Substitutions in a minibinder directed at a DUF1566 domain-containing protein

The site on this target, a DUF1566 domain-containing protein from Bacteroidota, mixes charged loops with aromatic side chains and a polar stretch of strand. A binder must cover the aromatic surface while supplying partners for the charged and hydrogen-bonding groups that it shields from water. All structures and binding outcomes described here are computed rather than measured.

Target sequence: MKLLLTITLIGASVCFVNAQHANRDQVKKMSDGKTWTTKNINIDLPGSFCYDSLPSNCVQHGRLYTWKAAMMVCGQLGEGWRLPTSDEWKTLAKHYGGIFDDSNDNGKAAYVALTDGGASQFNALLSGGRDLQGGYGRIDAHGFYWTATETNDSMAWFANFGKGRPALYLQNDGEKPRAFAVRCVK

Starting binder, 67 residues: MKKLIKNYYVEEDEIDDNAIIFEKDGKYYVDVEGEELPLDVPENVTEEEAKAAAKKAIKAYLKAKKK

Co-folded model of the target and the binder:
């Protein structure tokens, strides 16, 4: 009986070890009291892409997901993991001064704190996106992140880390077939 | 003061910025790279018409910037 239970536990442990899930070095309890992934998700499933179709870009930036794929991918990390809502992104940003149109500095401090190397250790990347025609653009200029908040049948909200000003934006006009990066929250 | 109309990322590769279309005192503008460019549009324009005017203004801005 004990040996049979040991074999069963070993089998279950092997299955969990082989799963691609968030580990302790890739998550952080953030200022909003929630746990966020601190690397872009890189799970290969239908509706996900590497920037320019180059595998090395997936190593560096994770994958870009259509909104439908983004809504499914966080569940692959295990129980409780999900795509953040636009309000959750807004709340995260508020600790660092807020987004473009709800802050005293047009979203600058939040951009600086939340992008790679910033004091928050959230490490958002400027990974660009995939457009409706399957072209890629905006790497090193914008970090686009899907939210779980739907705008209508064709659009959803997304976060935009824009280098130009710089600023952090939340926008409600993300066309769902576009592919953007993903962070998960629990 | 300023009423936000639309916030979109500029697809032209020369700009690492969002364009912000806003209304102030019945007139429309696009803010790009900190420059507030007036839009030559009537009152009560649609969002799409304002975006089209902003794209034209941004192209003129980029042409002037290359000089």
């Amino acid at each position: 009986m004990k040996l049979l239970l040991t074999i069963t536990l070993i089998g279950a442990s092997v299955c969990f070890v082989n799963a691609q899930h968030a580990n302790r070095d890739q998550v952080k309890k953030m200022s909003d009291g929630k746990t966020w992934t601190t690397k872009n998700i890189n799970i290969d499933l239908p509706g996900s892409f590497c920037y320019d179709s180059l595998p090395s870009n997936c190593v560096q930036h994770g994958r870009l997901y259509t909104w439908k794929a983004a809504m499914m991918v966080c569940g692959q990390l295990g129980e409780g993991w999900r795509l953040p809502t636009s309000d959750e992104w807004k709340t995260l940003a508020k600790h660092y001064g807020g987004i473009f149109d709800d802050s005293n500095d047009n979203g600058k401090a939040a951009y600086v704190a939340l992008t790679d190397g910033g004091a928050s250790q959230f490490n958002a990347l400027l990974s660009g996106g995939r457009d409706l025609q399957g072209g890629y653009g905006r790497i090193d200029a914008h970090g686009f992140y899907w939210t779980a908040t739907e705008t209508n049948d064709s659009m959803a909200w997304f976060a935009n880390f824009g280098k130009g000003r710089p600023a952090l934006y939340l926008q409600n006009d993300g066309e769902k077939p576009r592919a953007f990066a993903v962070r998960c929250v629990k | 003061m300023k009423k936000l109309i639309k916030n979109y990322y500029v697809e032209e590769d020369e700009i690492d910025d969002n364009a912000i279309i806003f209304e102030k005192d019945g007139k429309y503008y696009v803010d790009v790279e900190g420059e507030e460019l007036p839009l030559d549009v009537p009152e009560n324009v649609t969002e799409e018409e304002a975006k089209a005017a902003a794209k034209k203004a941004i192209k003129a801005y980029l042409k002037a910037k290359k000089k």

Each design is made from, and compared with, the best design so far, called the baseline. All substitutions are in the binder, and residues numbered 100 or above belong to the target.

(1) K6N/Y9E/V32D alters the first and third strands. Binder Lys6 forms a salt bridge with target Asp173, Tyr9 packs against Arg138 and Phe144 and hydrogen-bonds to Arg178, and Val32 only grazes Arg165. The predicted effect on binding, judged against the baseline, is a reduction. No reliable placement emerges, so the new contacts are unknown. The design removes a positive charge and adds two negative ones, but no single change can be held responsible.

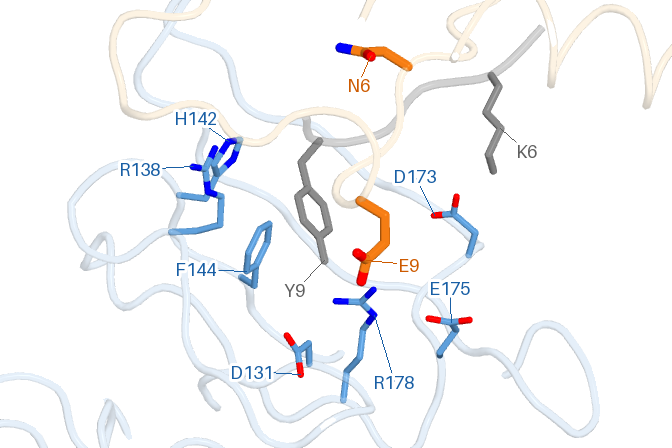
Y9E and K6N, laid onto the baseline pose near Arg138, Phe144, Asp173 and Arg178, with old side chains gray, new ones orange and target residues blue. These views use one predicted model apiece and draw its polar contacts as dashes; a bond that most other predictions lack is treated as absent in the text.

(2) Y9F/D16S/N18P pairs another change at Tyr9 with two in the second strand. Asp16 rests on target Ala141 and makes a backbone-to-backbone hydrogen bond with Gly164. Asn18 hydrogen-bonds to Asn160 and Gln171, has a backbone hydrogen bond with Arg165, and lies against Tyr169. The combination is predicted to be unfavorable for binding, and its position on the target is uncertain. Pro18 is one plausible cause, since its side chain cannot form hydrogen bonds.

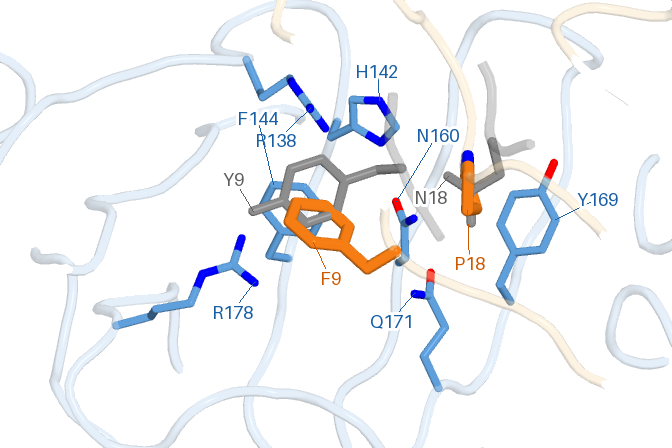
Y9F and N18P, with target Arg138, Phe144, Asn160, Tyr169 and Gln171.

(3) N7M/N18F/I20E replaces Asn18 together with Asn7, which packs against target Tyr169 and Gln171 and has a backbone hydrogen bond with the latter, and Ile20, which contacts Phe100 and Arg165. With these in place, modelled binding is weaker than for the baseline. The complex is poorly defined. Putting nonpolar groups at polar contacts and a carboxylate beside an aromatic ring could each contribute.

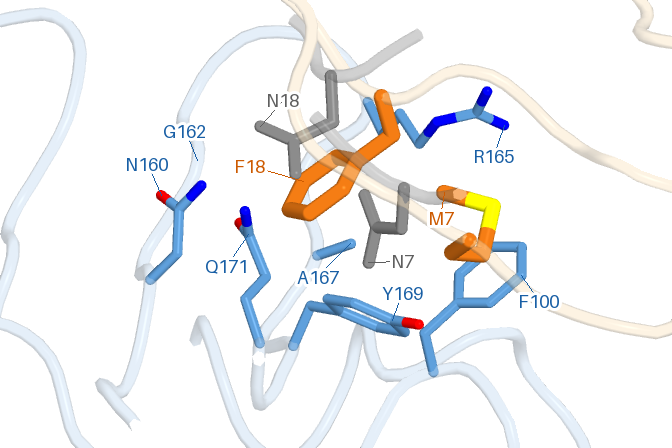
N18F and N7M, with target Asn160, Arg165, Tyr169 and Gln171.

(4) E11D/E14F/D31N changes three acidic residues. Glu11 pairs with target Arg178, Glu14 sits in a loop without a persistent contact, and Asp31, in the third strand, holds Arg165 through a salt bridge and a backbone hydrogen bond. Predicted binding goes down, and no dependable pose is found. Shorter reach at position 11 or reduced negative charge may matter, although the effects cannot be separated.

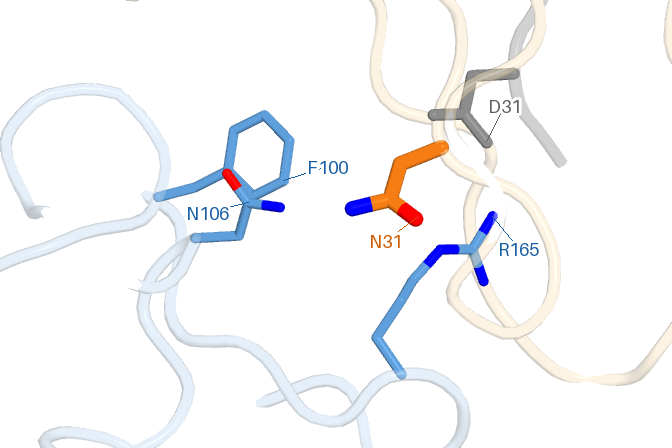
D31N, with target Phe100, Asn106 and Arg165.

(5) D31H changes only the aspartate paired with target Arg165. Computed binding is essentially unaffected, and the baseline is retained. His31 keeps the backbone hydrogen bond and exchanges the salt bridge for a further hydrogen bond to Arg165. A suitably placed polar group apparently can stand in for the charge.

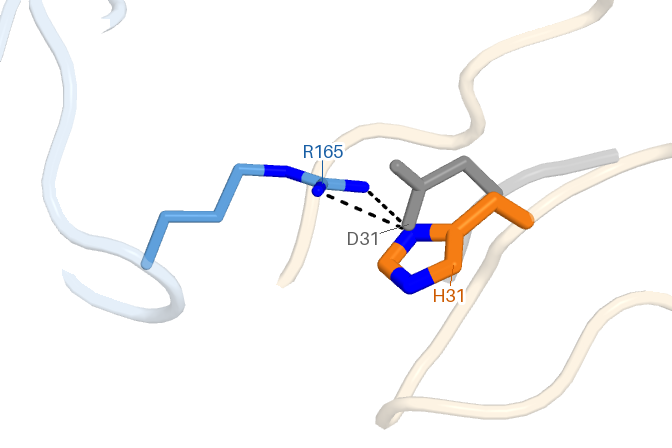
D31H beside target Arg165.

(6) D31I places a branched hydrocarbon at the same Arg165 contact. This counts as a loss for predicted binding, with no settled arrangement of the two chains. Unlike aspartate and histidine, isoleucine offers the guanidinium group no side-chain partner, which suggests that position 31 needs some polar interaction with it.

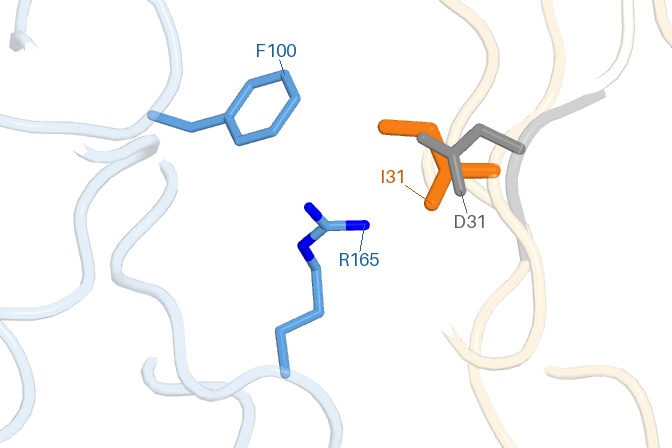
D31I, with target Phe100 and Arg165.

(7) K6N/N18L/D31W replaces the lysine paired with target Asp173, the asparagine bonded to Asn160 and Gln171, and the aspartate paired with Arg165. The effect on computed binding is a reduction, and the binder cannot be placed with confidence. Giving up several polar interactions at once is a likely cause, and tryptophan may also be too bulky.

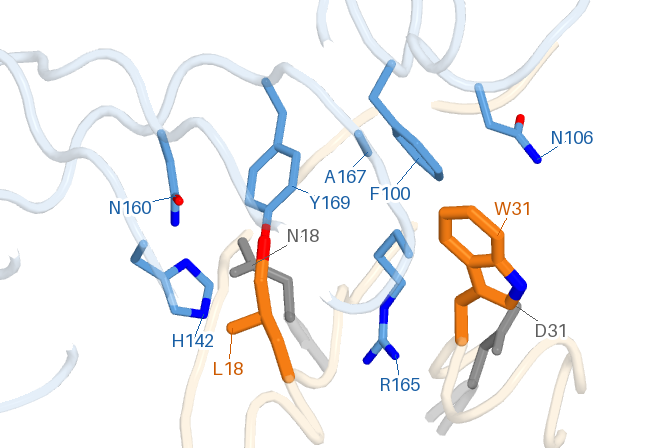
N18L and D31W, with target Phe100, Asn160, Arg165 and Tyr169.

(8) E12V alters a first-strand residue that has a backbone hydrogen bond with target Arg138. The substitution is predicted to be neutral for binding and is not carried forward. The pose shifts, leaving Val12 without a lasting contact. Tyr9 moves from Phe144 and Arg178 onto Tyr169 and Gln171, Glu11 gains a salt bridge with Arg138, and Lys6 loses its bridge with Asp173. These gains and losses seem to balance.

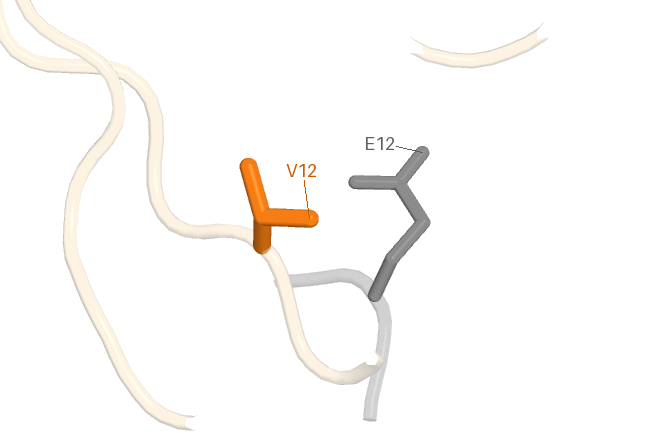
E12V, with the old binder laid onto the new pose and no target residue near enough to be drawn.

(9) L4K/D17Y/D31Q touches all three strands. Leu4 packs against target Asp101, Asp17 lies on Gly164 and Arg165 and forms a salt bridge with the arginine, and Asp31 pairs with that same arginine. With these substitutions, binding is expected to be weaker than for the baseline. The binding geometry is unresolved. Arg165 loses both of its acidic partners, which may outweigh any attraction between Lys4 and Asp101.

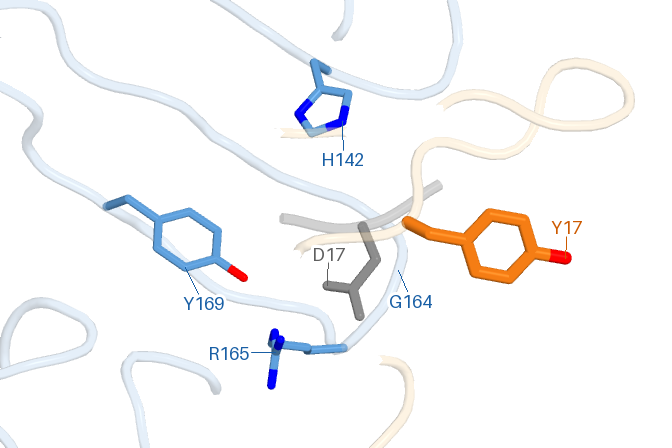
D17Y, laid onto the baseline pose near target His142, Gly164, Arg165 and Tyr169.

(10) Y9P replaces the first-strand tyrosine that packs against target Arg138 and Phe144 and hydrogen-bonds to Arg178. Predicted binding goes up, and this design becomes the baseline. Pro9 packs against His142 and Phe144, so the hydrogen bond to Arg178 is evidently dispensable. The compact ring may fit this aromatic patch better or usefully restrict the backbone. Glutamate and phenylalanine appear here only alongside other changes, so they offer no clean comparison.

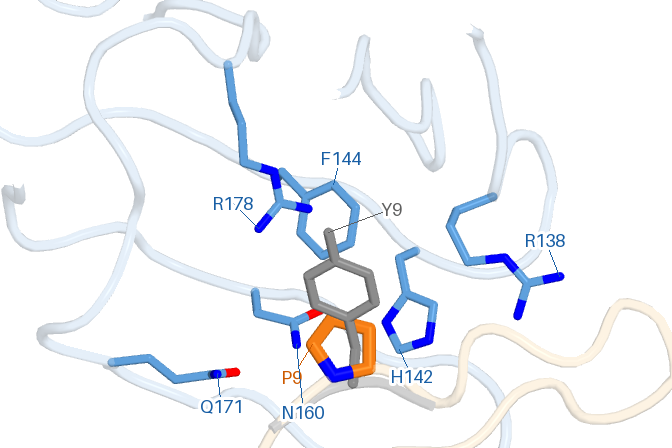
Y9P, with target Arg138, His142, Phe144 and Arg178.

(11) K6N/D13Q/I15Y replaces Lys6, the partner of target Asp173, along with Asp13, a loop residue paired with Arg138, and Ile15, now only marginally in contact with Arg138. Modelled binding suffers, and no trustworthy pose results. Removing the charges behind both salt bridges could explain this. K6N recurs in weaker designs but never alone, and design 8 tolerates losing its bridge, so its role is uncertain.

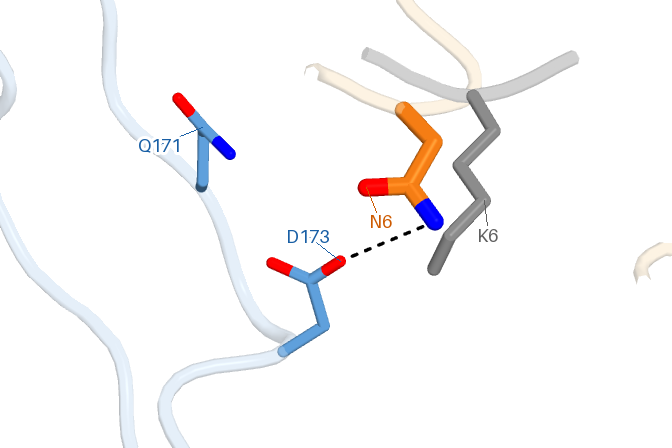
K6N, with target Gln171 and Asp173.

(12) E14G/N18D/K55E changes Asn18, with its bonds to target Asn160, Gln171 and Arg165, and two residues lacking regular contacts, Glu14 in a loop and Lys55 in the helix. The result is a large gain in predicted binding, and all three are carried forward. Asp18 forms a salt bridge with Arg138 and keeps the bonds to Asn160 and Arg165, while giving up Gln171 and Tyr169. Gly14 and Glu55 remain out of steady contact. The pose shifts, bringing Lys2 and Leu4 onto Phe100 and letting Lys2 hydrogen-bond to Asn106, while Asp16 loses its backbone bond with Gly164. Aspartate plausibly suits position 18 because it preserves the size and hydrogen-bond acceptance of asparagine and adds charge near an arginine. Its contribution is not isolated, however, and a more flexible loop at Gly14 could also help.

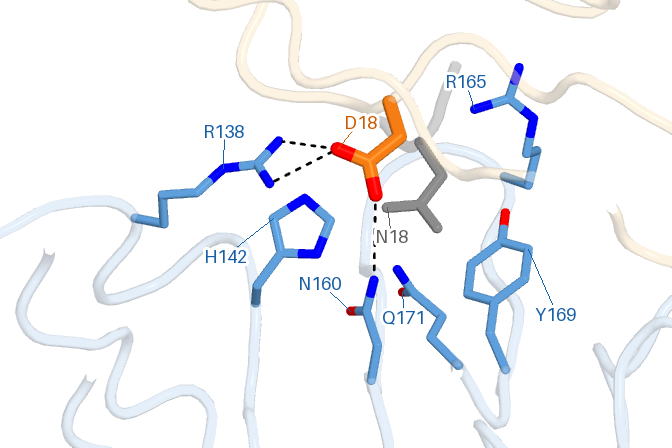
N18D, with target Arg138, Asn160, Arg165, Tyr169 and Gln171.

(13) D16Q/F22S/V32D acts on the shifted interface, where Asp16 pairs with target Arg138 and rests on Ala141, Phe22 packs against Phe100, and Val32 brushes Arg165. The predicted effect on binding is a large reduction, with no convincing placement of the binder. Loss of an ion pair and of aromatic packing are both credible causes, and Asp32 might disturb the binder's own sheet.

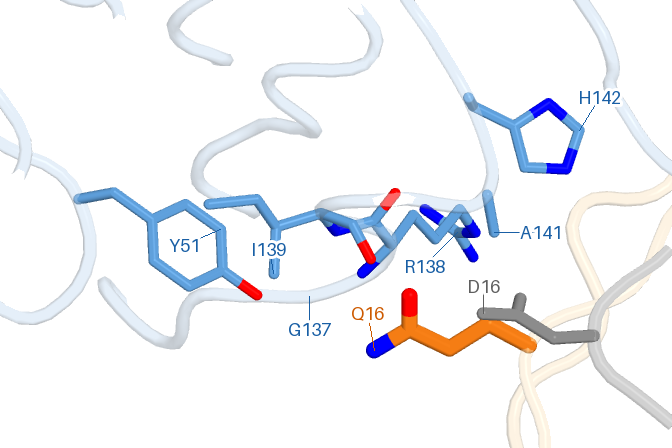
D16Q, with target Arg138, Ile139, Ala141 and His142.

(14) D16E/A19I/D31T changes the aspartates paired with target Arg138 and Arg165, as well as Ala19, which scarcely reaches Arg165. The set is predicted to be strongly unfavorable for binding, and the pose is indeterminate. Glu16 retains the charge, so its extra length may be a problem, but the larger Ile19 or the short, branched Thr31 could equally be responsible.

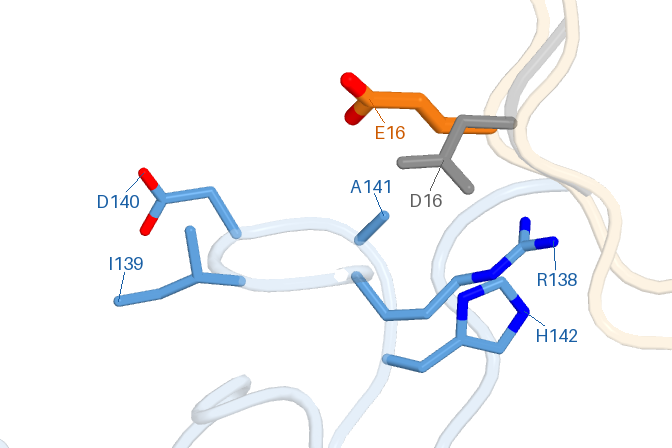
D16E, with target Arg138, Asp140, Ala141 and His142.

(15) K2Y/I20L/V32Y alters the region around target Phe100. Lys2 packs against Phe100 and Asn106 and hydrogen-bonds to the latter, Ile20 contacts Phe100, Arg165 and Tyr169, and Val32 lies at the fringe of Arg165. With these in place, computed binding is far weaker than for the baseline. No well-supported complex is obtained. The tyrosines may crowd the interface, or leucine may fit the strand less well than a β-branched residue.

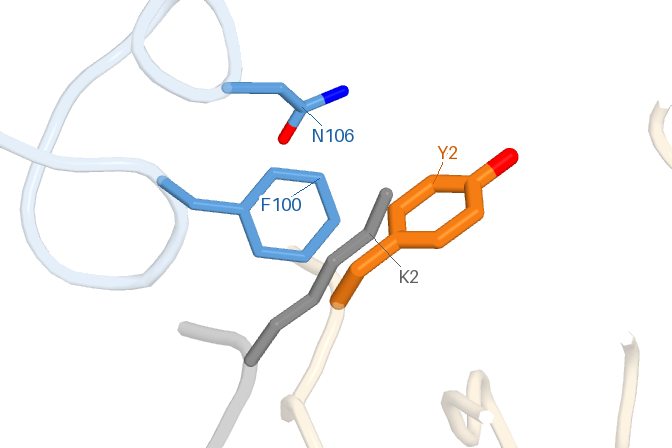
K2Y, with target Phe100 and Asn106.

(16) I15V/I20V/V45A shortens three aliphatic side chains. Ile20 packs against target Phe100, Arg165 and Tyr169, whereas Ile15 in the second strand and Val45 in a loop have no sustained contact. Predicted binding goes up, and this design becomes the baseline. Val20 keeps both aromatic contacts and releases Arg165, while Val15 and Ala45 make no steady contact. Pro9 gains packing against Arg138, and Asp17 gains a backbone hydrogen bond with it. A smaller side chain that is still β-branched may let the strand seat better, though the credit cannot be assigned to I20V alone.

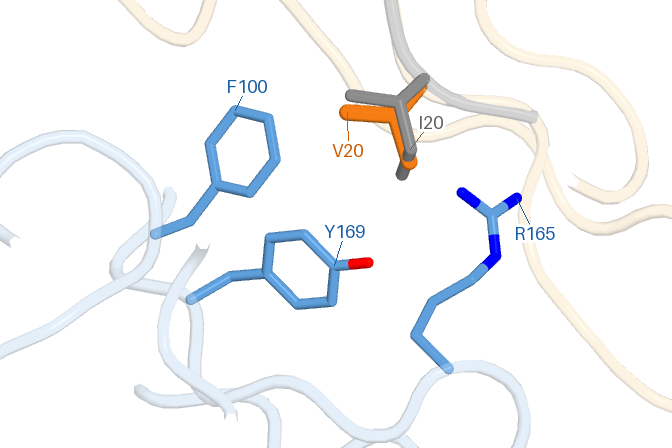
I20V, with target Phe100, Arg165 and Tyr169.

Design 16 is the best overall and carries Y9P/E14G/I15V/N18D/I20V/V45A/K55E. Its modelled interface is well defined, and its predicted binding is far stronger than that of the starting binder.

Final sequence: MKKLIKNYPVEEDGVDDDAVIFEKDGKYYVDVEGEELPLDVPENATEEEAKAAAEKAIKAYLKAKKK

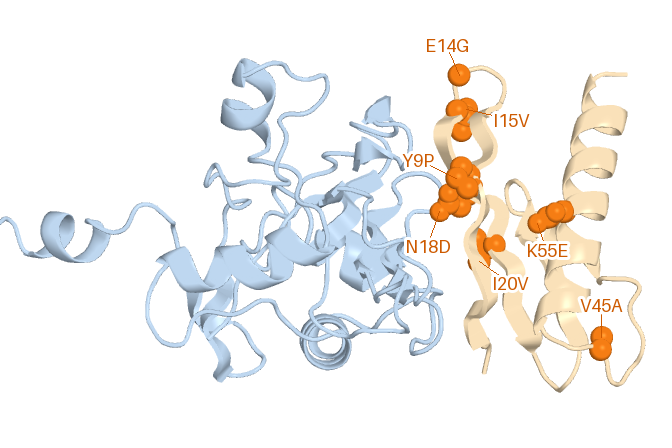
The final complex, with the target pale blue, the binder pale orange and side chains that differ from the start shown as orange spheres.

The predictions favor a binder that presents short acidic side chains to the target's two loop arginines. Binder Asp16 and Asp18 pair with Arg138, while Asp17 and Asp31 pair with Arg165. Asp18 also hydrogen-bonds to Asn160, and histidine is tolerated at position 31 in the starting background.

Beside these charges, the predictions favor closely fitted nonpolar packing. Leu4, Val20 and Phe22 cover target Phe100, with Leu4 and Val20 also reaching Tyr169. Proline at position 9, the only gain traced to a single substitution, lies against Arg138 in the final complex. At the edges, Lys2 touches Phe100 and bonds to Asn106, Lys6 pairs with Asp173, and Asn7 packs against Tyr169 and Gln171.

The clearest substitution to avoid is isoleucine at position 31. On the weaker evidence of combined substitutions, the predictions also disfavor nonpolar residues at position 18, replacement of Asp16 or Asp17, polar residues at positions 20 and 22, and tyrosine at positions 2 and 32.